Mutating a minibinder against a thioredoxin-dependent peroxiredoxin

The binder covers a surface of the peroxiredoxin made of two neighbouring patches. One is a proline-containing loop that runs into the start of a helix, and the other is a pair of strands and their connecting turn, bearing methionine, tyrosines and basic side chains. All structures and outcomes described here are computed, and none is measured.

Target sequence: MPVMTASSPRTDLQPGDRAPDFTLSASGGRTVSSAELKGKPYLLYFYPKADTPGCTTQACGLQEVLPKFEADGLTIIGVSPDPVAKIEKFATKYGLQFPLASDEDHAVAEAYGTWVEKSMYGRTYMGMERSSFLVDGQGIIRNVWRKVKPATHAALVAEAFRDLSSGA

Starting binder, 66 residues in three helices: HLTGREWFELQADLFERGMAGDKEARRKFREAFNEAIDVLAKSPEYGEATIVELYYWAEEIEEADQ

Computed backbone of the complex, before any changes:
Amino acid sequence: MPVMTASSPRTDLQPGDRAPDFTLSASGGRTVSSAELKGKPYLLYFYPKADTPGCTTQACGLQEVLPKFEADGLTIIGVSPDPVAKIEKFATKYGLQFPLASDEDHAVAEAYGTWVEKSMYGRTYMGMERSSFLVDGQGIIRNVWRKVKPATHAALVAEAFRDLSSGA
Amino acid sequence: HLTGREWFELQADLFERGMAGDKEARRKFREAFNEAIDVLAKSPEYGEATIVELYYWAEEIEEADQ
């Protein structure tokens, strides 16, 4: 039984794989789910902790381009392990208008392979790796970015989504 | 003898200064990190969430240096 190892649901998702399903509570009093996004492309990105410099840079970069993405039919969803109340404060503080979802039990992050063992100064701990997945309207992953840099993320997404849109 | 609170406040100050560009603060943050974690892990005032926050501060410091 290859699946009986403790570690390996689909931690190595690749372009062409079906995006794992999710249903999560999110900012703005919303629930976000893969089922409601059927037929629509979306960006699902994972960030370690709300209201920190890197996560703020990443979210604000996406907010700057959000009107263009929404006009072109791309939904953006961010995911962190923070409680929804902390996520709501983060969204309000920086004027973030796309949904930021809470994955407190890290089940969705585990399905996407973004809840990983990290190392810092000779110590290990578990945490959410900064990762991003572009998913097409058929629920198929088109791009995977792991360990993505906050400052370049929005440009990478814009380029990938332009390519996805032009391949119709 | 720094208390858990004093260690937390020291590490937070080094983090804030390091994120503002103070490279000496970044170096001091690294040097003090493991002792800060050890003291805070034993402190009755602080829980696992605070320890996780310090690890996250370390990630931000290292990303800023890249």
């Amino acid at each position: 039984m290859p699946v009986m190892t403790a570690s390996s649901p689909r931690t190595d998702l690749q372009p062409g794989d079906r995006a794992p399903d999710f249903t999560l509570s999110a900012s703005g009093g919303r629930t976000v789910s893969s089922a409601e996004l059927k037929g629509k492309p979306y960006l699902l990105y994972f960030y370690p902790k709300a209201d920190t410099p890197g996560c703020t840079t990443q979210a604000c970069g996406l907010q700057e381009v959000l009107p263009k993405f929404e006009a072109d039919g791309l939904t953006i969803i961010g995911v962190s392990p923070d409680p929804v109340a902390k996520i709501e404060k983060f969204a309000t503080k920086y004027g973030l208008q796309f949904p930021l979802a809470s994955d407190e039990d890290h089940a969705v992050a585990e399905a996407y392979g973004t809840w990983v063992e990290k190392s810092m100064y000779g110590r290990t701990y578990m945490g959410m790796e900064r990762s991003s997945f572009l998913v097409d309207g058929q629920g198929i992953i088109r791009n995977v970015w792991r360990k993505v840099k906050p400052a370049t993320h929005a440009a990478l997404v814009a380029e990938a989504f332009r390519d996805l849109s032009s391949g119709a | 003898h720094l208390t858990g609170r004093e260690w937390f406040e020291l590490q937070a100050d080094l983090f804030e200064r390091g994120m503002a560009g103070d490279k000496e603060a970044r170096r001091k943050f690294r040097e003090a990190f493991n002792e800060a974690i050890d003291v805070l892990a034993k402190s009755p005032e602080y829980g696992e969430a605070t320890i996780v926050e310090l690890y996250y501060w370390a990630e931000e410091i290292e990303e800023a240096d890249q």

The first patch includes target P48, K49 and T52 through C55, and the second includes target K118, M120, Y121, R123 and Y125. Binder helix 1 reaches the first patch, helix 2 meets the second, and helix 3 spans both. Each candidate is made from, and compared with, the baseline, meaning the best design so far. Mutations always refer to the binder.

Owing to N34F/I37Y/D38Q, the predicted complex weakens sharply. In the baseline, these helix 2 residues gather around target R123: N34 hydrogen-bonds to it and to the Y121 backbone, I37 rests against it, and D38 forms a salt bridge. The candidate has no reliable placement. Lost polar partners and added bulk are both plausible causes, and the mutations cannot be judged separately.

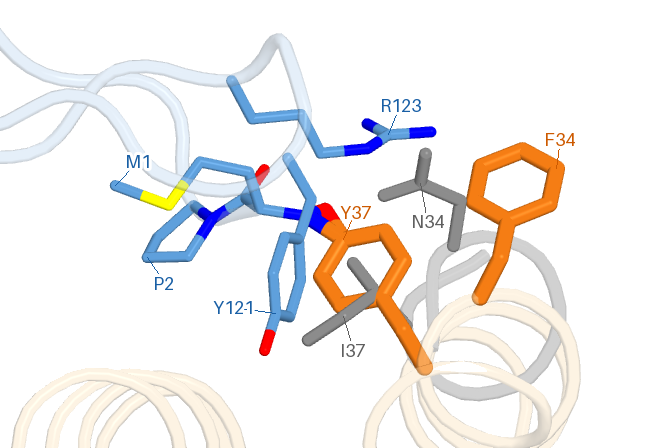
N34F and I37Y near target Y121 and R123, with old side chains in gray, new ones in orange and target residues in blue. Throughout, dashed lines are the polar contacts of just the one model drawn; the text follows the consensus of the predictions, so the two can differ.

If Y55D/A58I/E63Q is introduced, the computed verdict is severe impairment. On helix 3, Y55 originally lies against target M120, R123 and Y125, A58 sits by M120 and Y121, and E63 pairs with R130 and touches P150. The candidate removes a ring, enlarges a small residue and neutralizes a charge all at once, and its position on the target becomes uncertain.

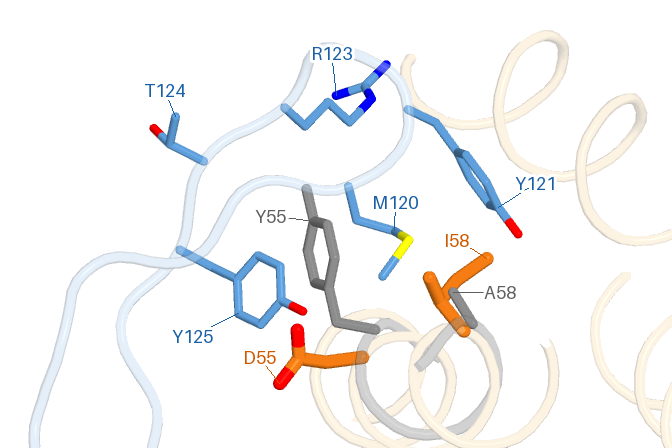
Y55D and A58I overlaid on the baseline pose, near target M120, Y121, R123 and Y125.

On the matter of E59W/E60R/E62L, predicted binding suffers heavily. These helix 3 glutamates supply a salt bridge to target K118 and hydrogen bonds to Y125 (both E59), the G54 backbone (E60) and Y121 (E62). No dependable pose emerges without them, perhaps because none of the replacements can accept hydrogen bonds as a carboxylate does.

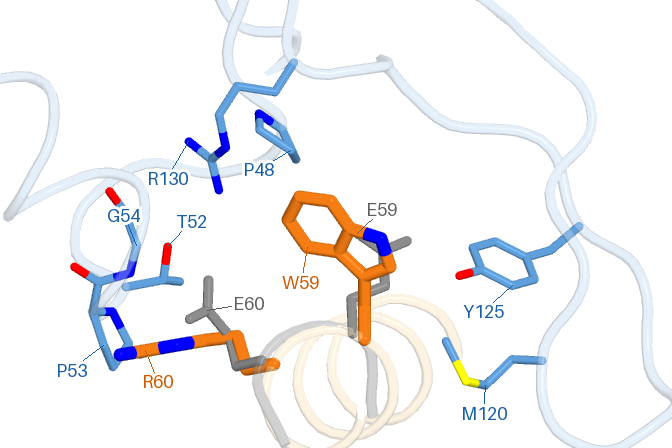
E60R and E59W overlaid on the baseline pose, near target T52, P53, G54, M120 and Y125.

According to the prediction, E59T makes the binder much worse at holding the target. E59 extends along target M120 to bond with K118 and Y125, whereas threonine only grazes M120 and Y125. This single mutation suggests that the site needs glutamate's length, its charge or both.

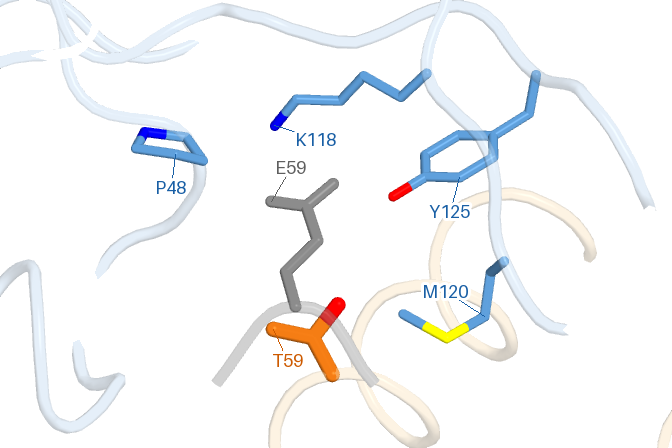
E59T beside target K118, M120 and Y125.

Should E60F be made, recognition of the target is expected to deteriorate. E60 lies against target T52 and P53 and accepts a hydrogen bond from the G54 backbone. Phenylalanine keeps only the T52 contact. Backbone amides at the start of a helix often welcome a negative charge, which an aromatic ring cannot offer.

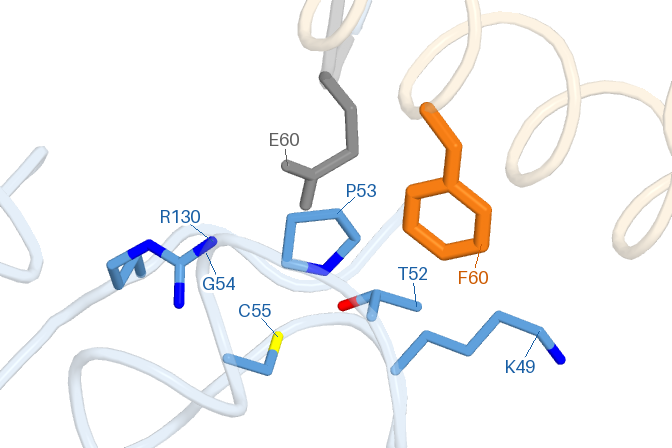
E60F beside target T52, P53, G54 and C55.

Owing to M19K/E53D/Y55I, the modelled complex weakens greatly. In the baseline, M19 on helix 1 touches target P53, E53 on helix 3 touches K49, and Y55 covers part of the strand patch. The candidate cannot be placed with confidence. Both poor candidates that alter Y55 carry other mutations, so the ring's own importance remains unsettled.

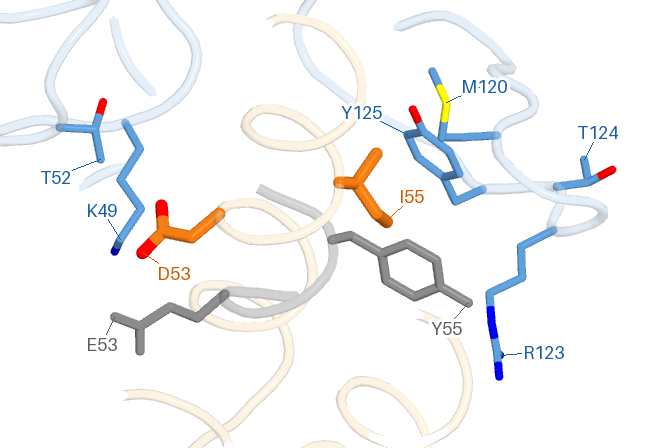
Y55I and E53D near target K49, M120, R123 and Y125.

If A58L is introduced, the predicted result is a major impairment. The alanine methyl group nestles against target M120 and Y121, and with leucine there is no trustworthy pose. Although the surroundings are hydrophobic, they probably lack room for a larger side chain.

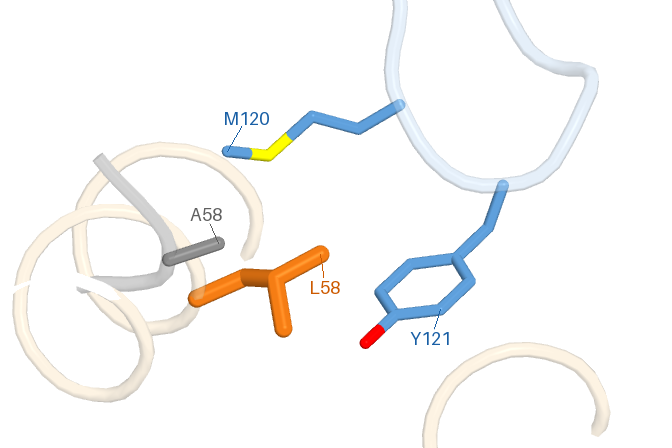
A58L beside target M120 and Y121.

With E60N, computed binding suffers. Like phenylalanine, asparagine retains target T52 but loses P53 and the G54 backbone bond. Polarity alone therefore seems insufficient, and the longer, charged glutamate appears better suited to reaching the helix start.

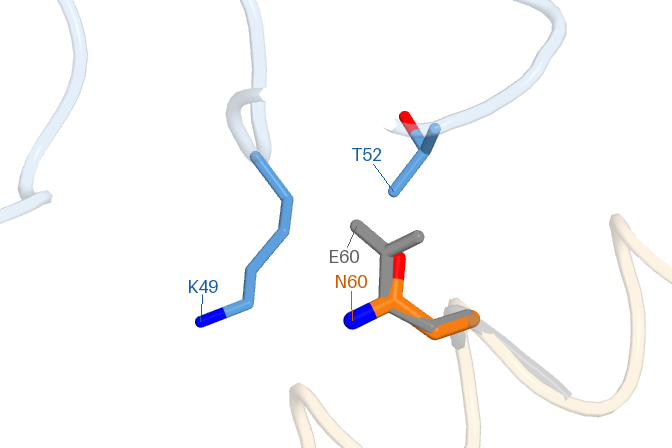
E60N beside target K49 and T52, with the baseline binder overlaid on the candidate's pose.

According to the prediction, E53S/E59I/E60Y leaves the binder far less able to hold the target. The baseline contacts at stake are those of E53 with target K49, E59 with K118, M120 and Y125, and E60 with T52 through G54. No convincing pose is found, in keeping with the single mutations at 59 and 60.

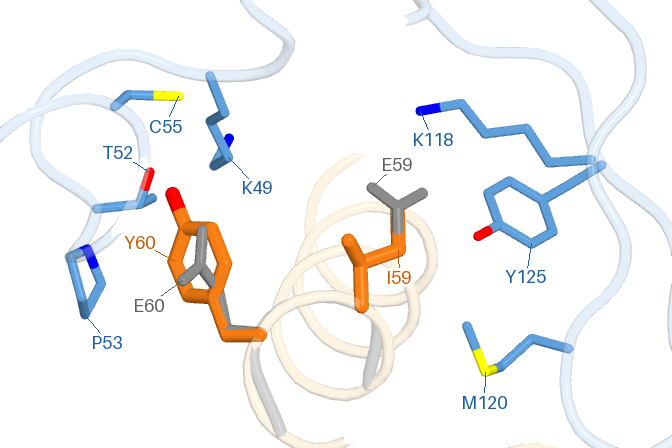
E60Y and E59I overlaid on the baseline pose, near target T52, P53, K118, M120 and Y125.

Should R30Q/I37R/E60M be made, predicted recognition deteriorates badly. R30 on helix 2 originally leans on target Y121, I37 on R123, and E60 on the helix start. The binder shifts to another pose in which none of the new residues keeps a stable contact. Repulsion between binder R37 and target R123 may add to the loss of E60.

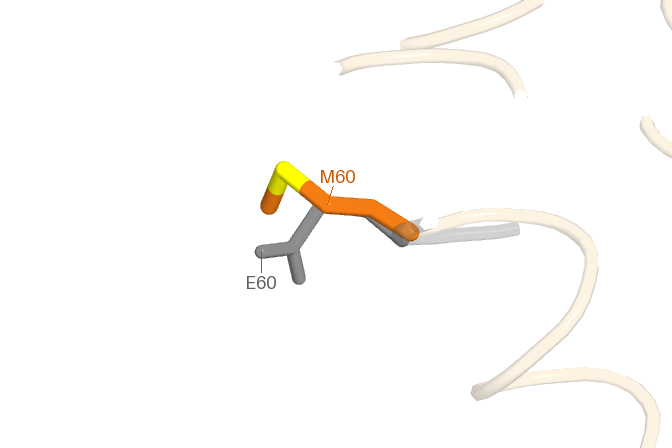
E60M with the baseline binder overlaid on the candidate's pose, and no target residue near enough to draw.

Owing to Y56V, the predicted complex strengthens. Tyrosine at this helix 3 position touches target P48 and K49. Valine keeps both and adds T52, although binder Y55 loses its contact with M120. A compact, branched side chain may fit this loop more snugly than a ring. The candidate becomes the baseline.

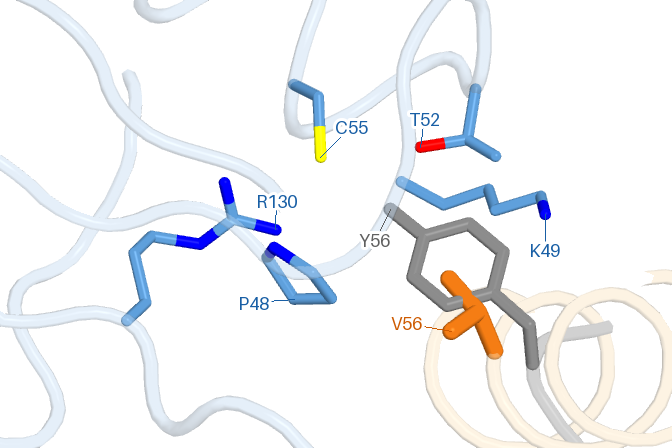
Y56V beside target P48, K49 and T52.

If N34K is introduced, the computed verdict is impairment. N34 is hydrogen-bonded to the target Y121 backbone and to R123, while lysine merely brushes R123. An amide can both donate and accept hydrogen bonds. The lysine side chain only donates, and it brings a positive charge near the arginine, which may also count against it.

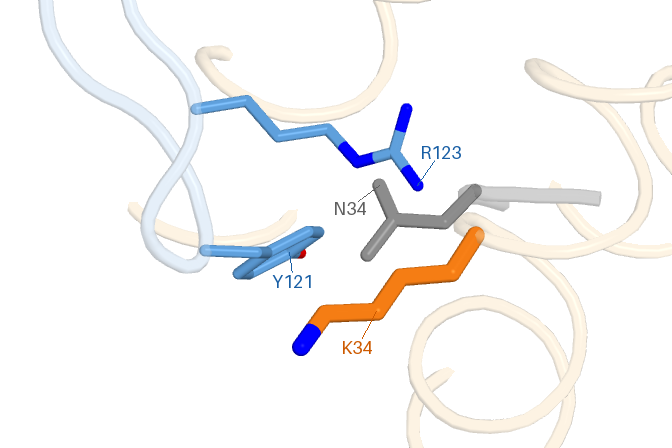
N34K beside target Y121 and R123.

On the matter of M19K/R30L/A49V/E53F, predicted binding suffers greatly. K19 loses target P53, L30 keeps Y121, V49 on helix 3 gives up a faint contact with K49, and F53 touches K49 and T52. Elsewhere, binder F33 gains M120 and V52 gains K49, but N34 loses its Y121 backbone bond and its packing against R123, and A58 parts from Y121. The new contacts apparently fail to offset these losses, and no one mutation can be blamed.

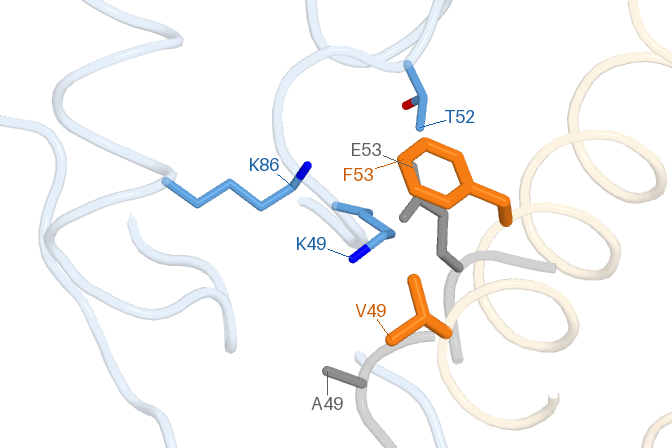
E53F and A49V near target K49, T52 and K86.

According to the prediction, A58R makes the binder far worse at holding the target. As with leucine, replacing the methyl group beside target M120 and Y121 leaves no reliable pose. A hydrophobic and a charged replacement fare alike, which points to size as the shared problem.

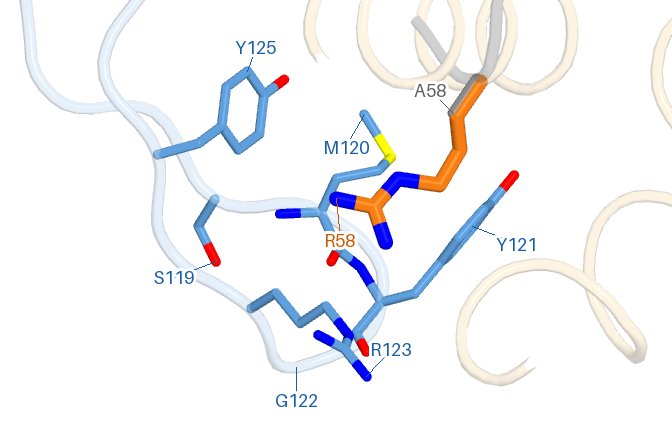
A58R overlaid on the baseline pose, near target M120, Y121, R123 and Y125.

Should V56H be made, recognition is predicted to deteriorate. Histidine touches target P48 and K49 but misses T52, just as tyrosine does. Binder Y55 regains M120, while E53 loses K49. Both rings tried here do worse than valine, supporting the idea that this loop prefers a compact aliphatic partner.

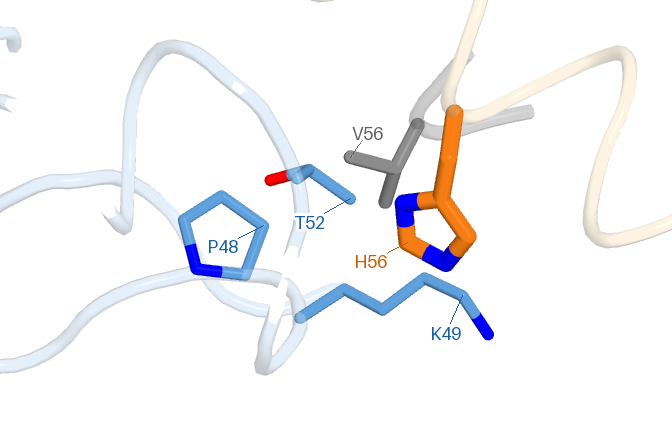
V56H beside target P48, K49 and T52.

Owing to M19L/E60A/E62Q, the computed complex weakens substantially. L19 preserves the contact with target P53. A60 still touches T52, but loses P53 and the hydrogen bonds that the baseline glutamate makes to T52 and G54. Q62 keeps M120 and lets go of Y121. Binder F15 and I37 also lose P53 and R123 respectively, while Y55 regains M120. The missing hydrogen bonds are a likely cause, though the mutations' separate shares are unknown.

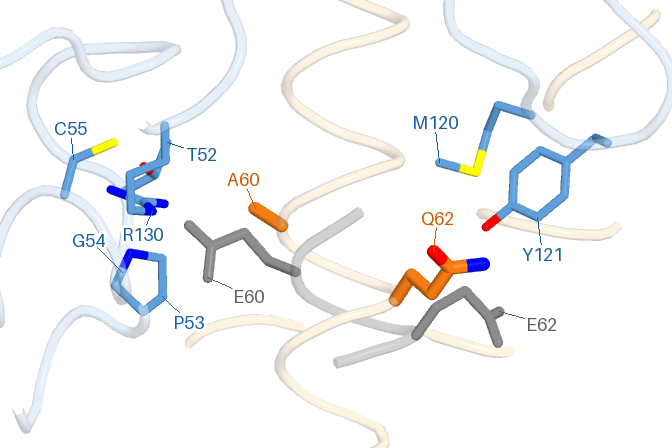
E60A and E62Q near target T52, P53, G54, M120 and Y121.

If L40V/V52A/E53T is introduced, the predicted verdict is improvement. Position 40 on helix 2 has no lasting target contact before or after. On helix 3, A52 now skims target K49, and T53 keeps the K49 contact of E53 while adding a hydrogen bond. That bond may help, but no candidate tests E53T alone. All three mutations join Y56V in the baseline.

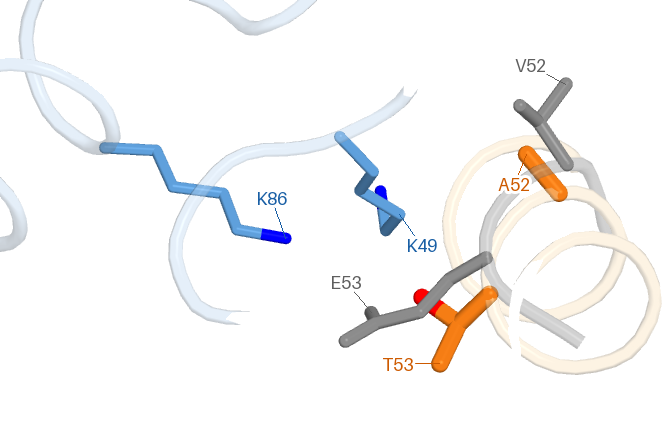
E53T and V52A near target K49 and K86.

With W7Y/Q11M/F15V/D65A, modelled binding improves. Positions 7 and 11 on helix 1 and 65 on helix 3 have no persistent target contact in either design, and V15 gives up the contact of F15 with target P53. Elsewhere, binder W57 gains T52, and E60 settles against G54 and hydrogen-bonds to the C55 backbone, while N34 loses packing with R123 and E62 with M120. The benefit may come indirectly from a reseated helix 3, but the contacts do not show which mutation is responsible. All four are kept.

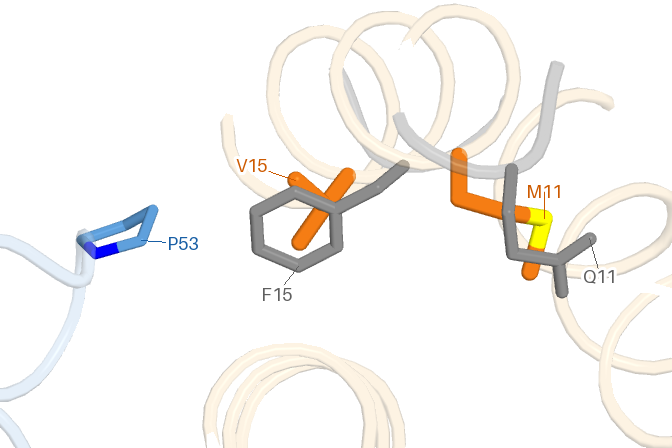
F15V and Q11M near target P53.

This last candidate is the best overall, with a confidently modelled interface and predicted binding far better than that of the starting design. It carries W7Y/Q11M/F15V/L40V/V52A/E53T/Y56V/D65A.

Final binder: HLTGREYFELMADLVERGMAGDKEARRKFREAFNEAIDVVAKSPEYGEATIATLYVWAEEIEEAAQ

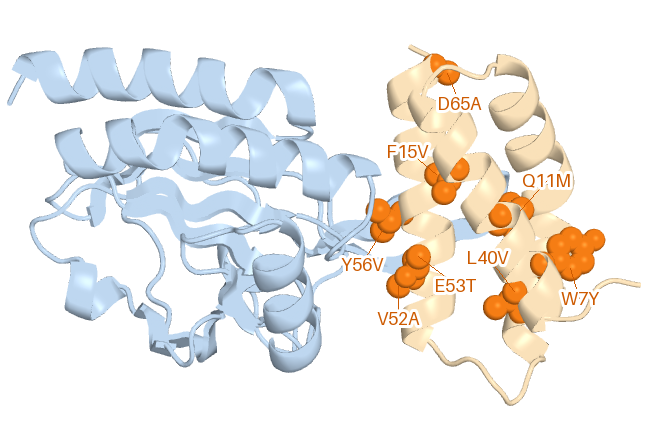
The whole final complex, with the target in pale blue, the binder in pale orange and side chains that differ from the start as orange spheres.

For this target, the predictions favor an interface carried by helix 3, with long acidic side chains at binder positions 59 and 60. E59 bonds with target K118 and Y125. In the final model, E60 hydrogen-bonds to T52 and the G54 and C55 backbone, and forms the salt bridge with R130 that E63 makes at the start. Position 58 favors a residue as small as alanine against M120 and Y121, and position 56 a compact hydrophobic one such as valine against P48, K49 and T52. On helix 2, position 34 favors asparagine, which bonds with R123 and the Y121 backbone.

The supporting contacts are less certain, because these positions change only in combination or not at all. Binder I37, D38 and Y55 surround target R123, while F29, R30, F33 and E62 meet Y121, and M19 touches P53. Threonine at 53 belongs to a favored combination, although its K49 bond is not evident in the final model. The predictions argue against bulk at 58, rings at 56, lysine at 34, and uncharged replacements for the glutamates at 59 and 60.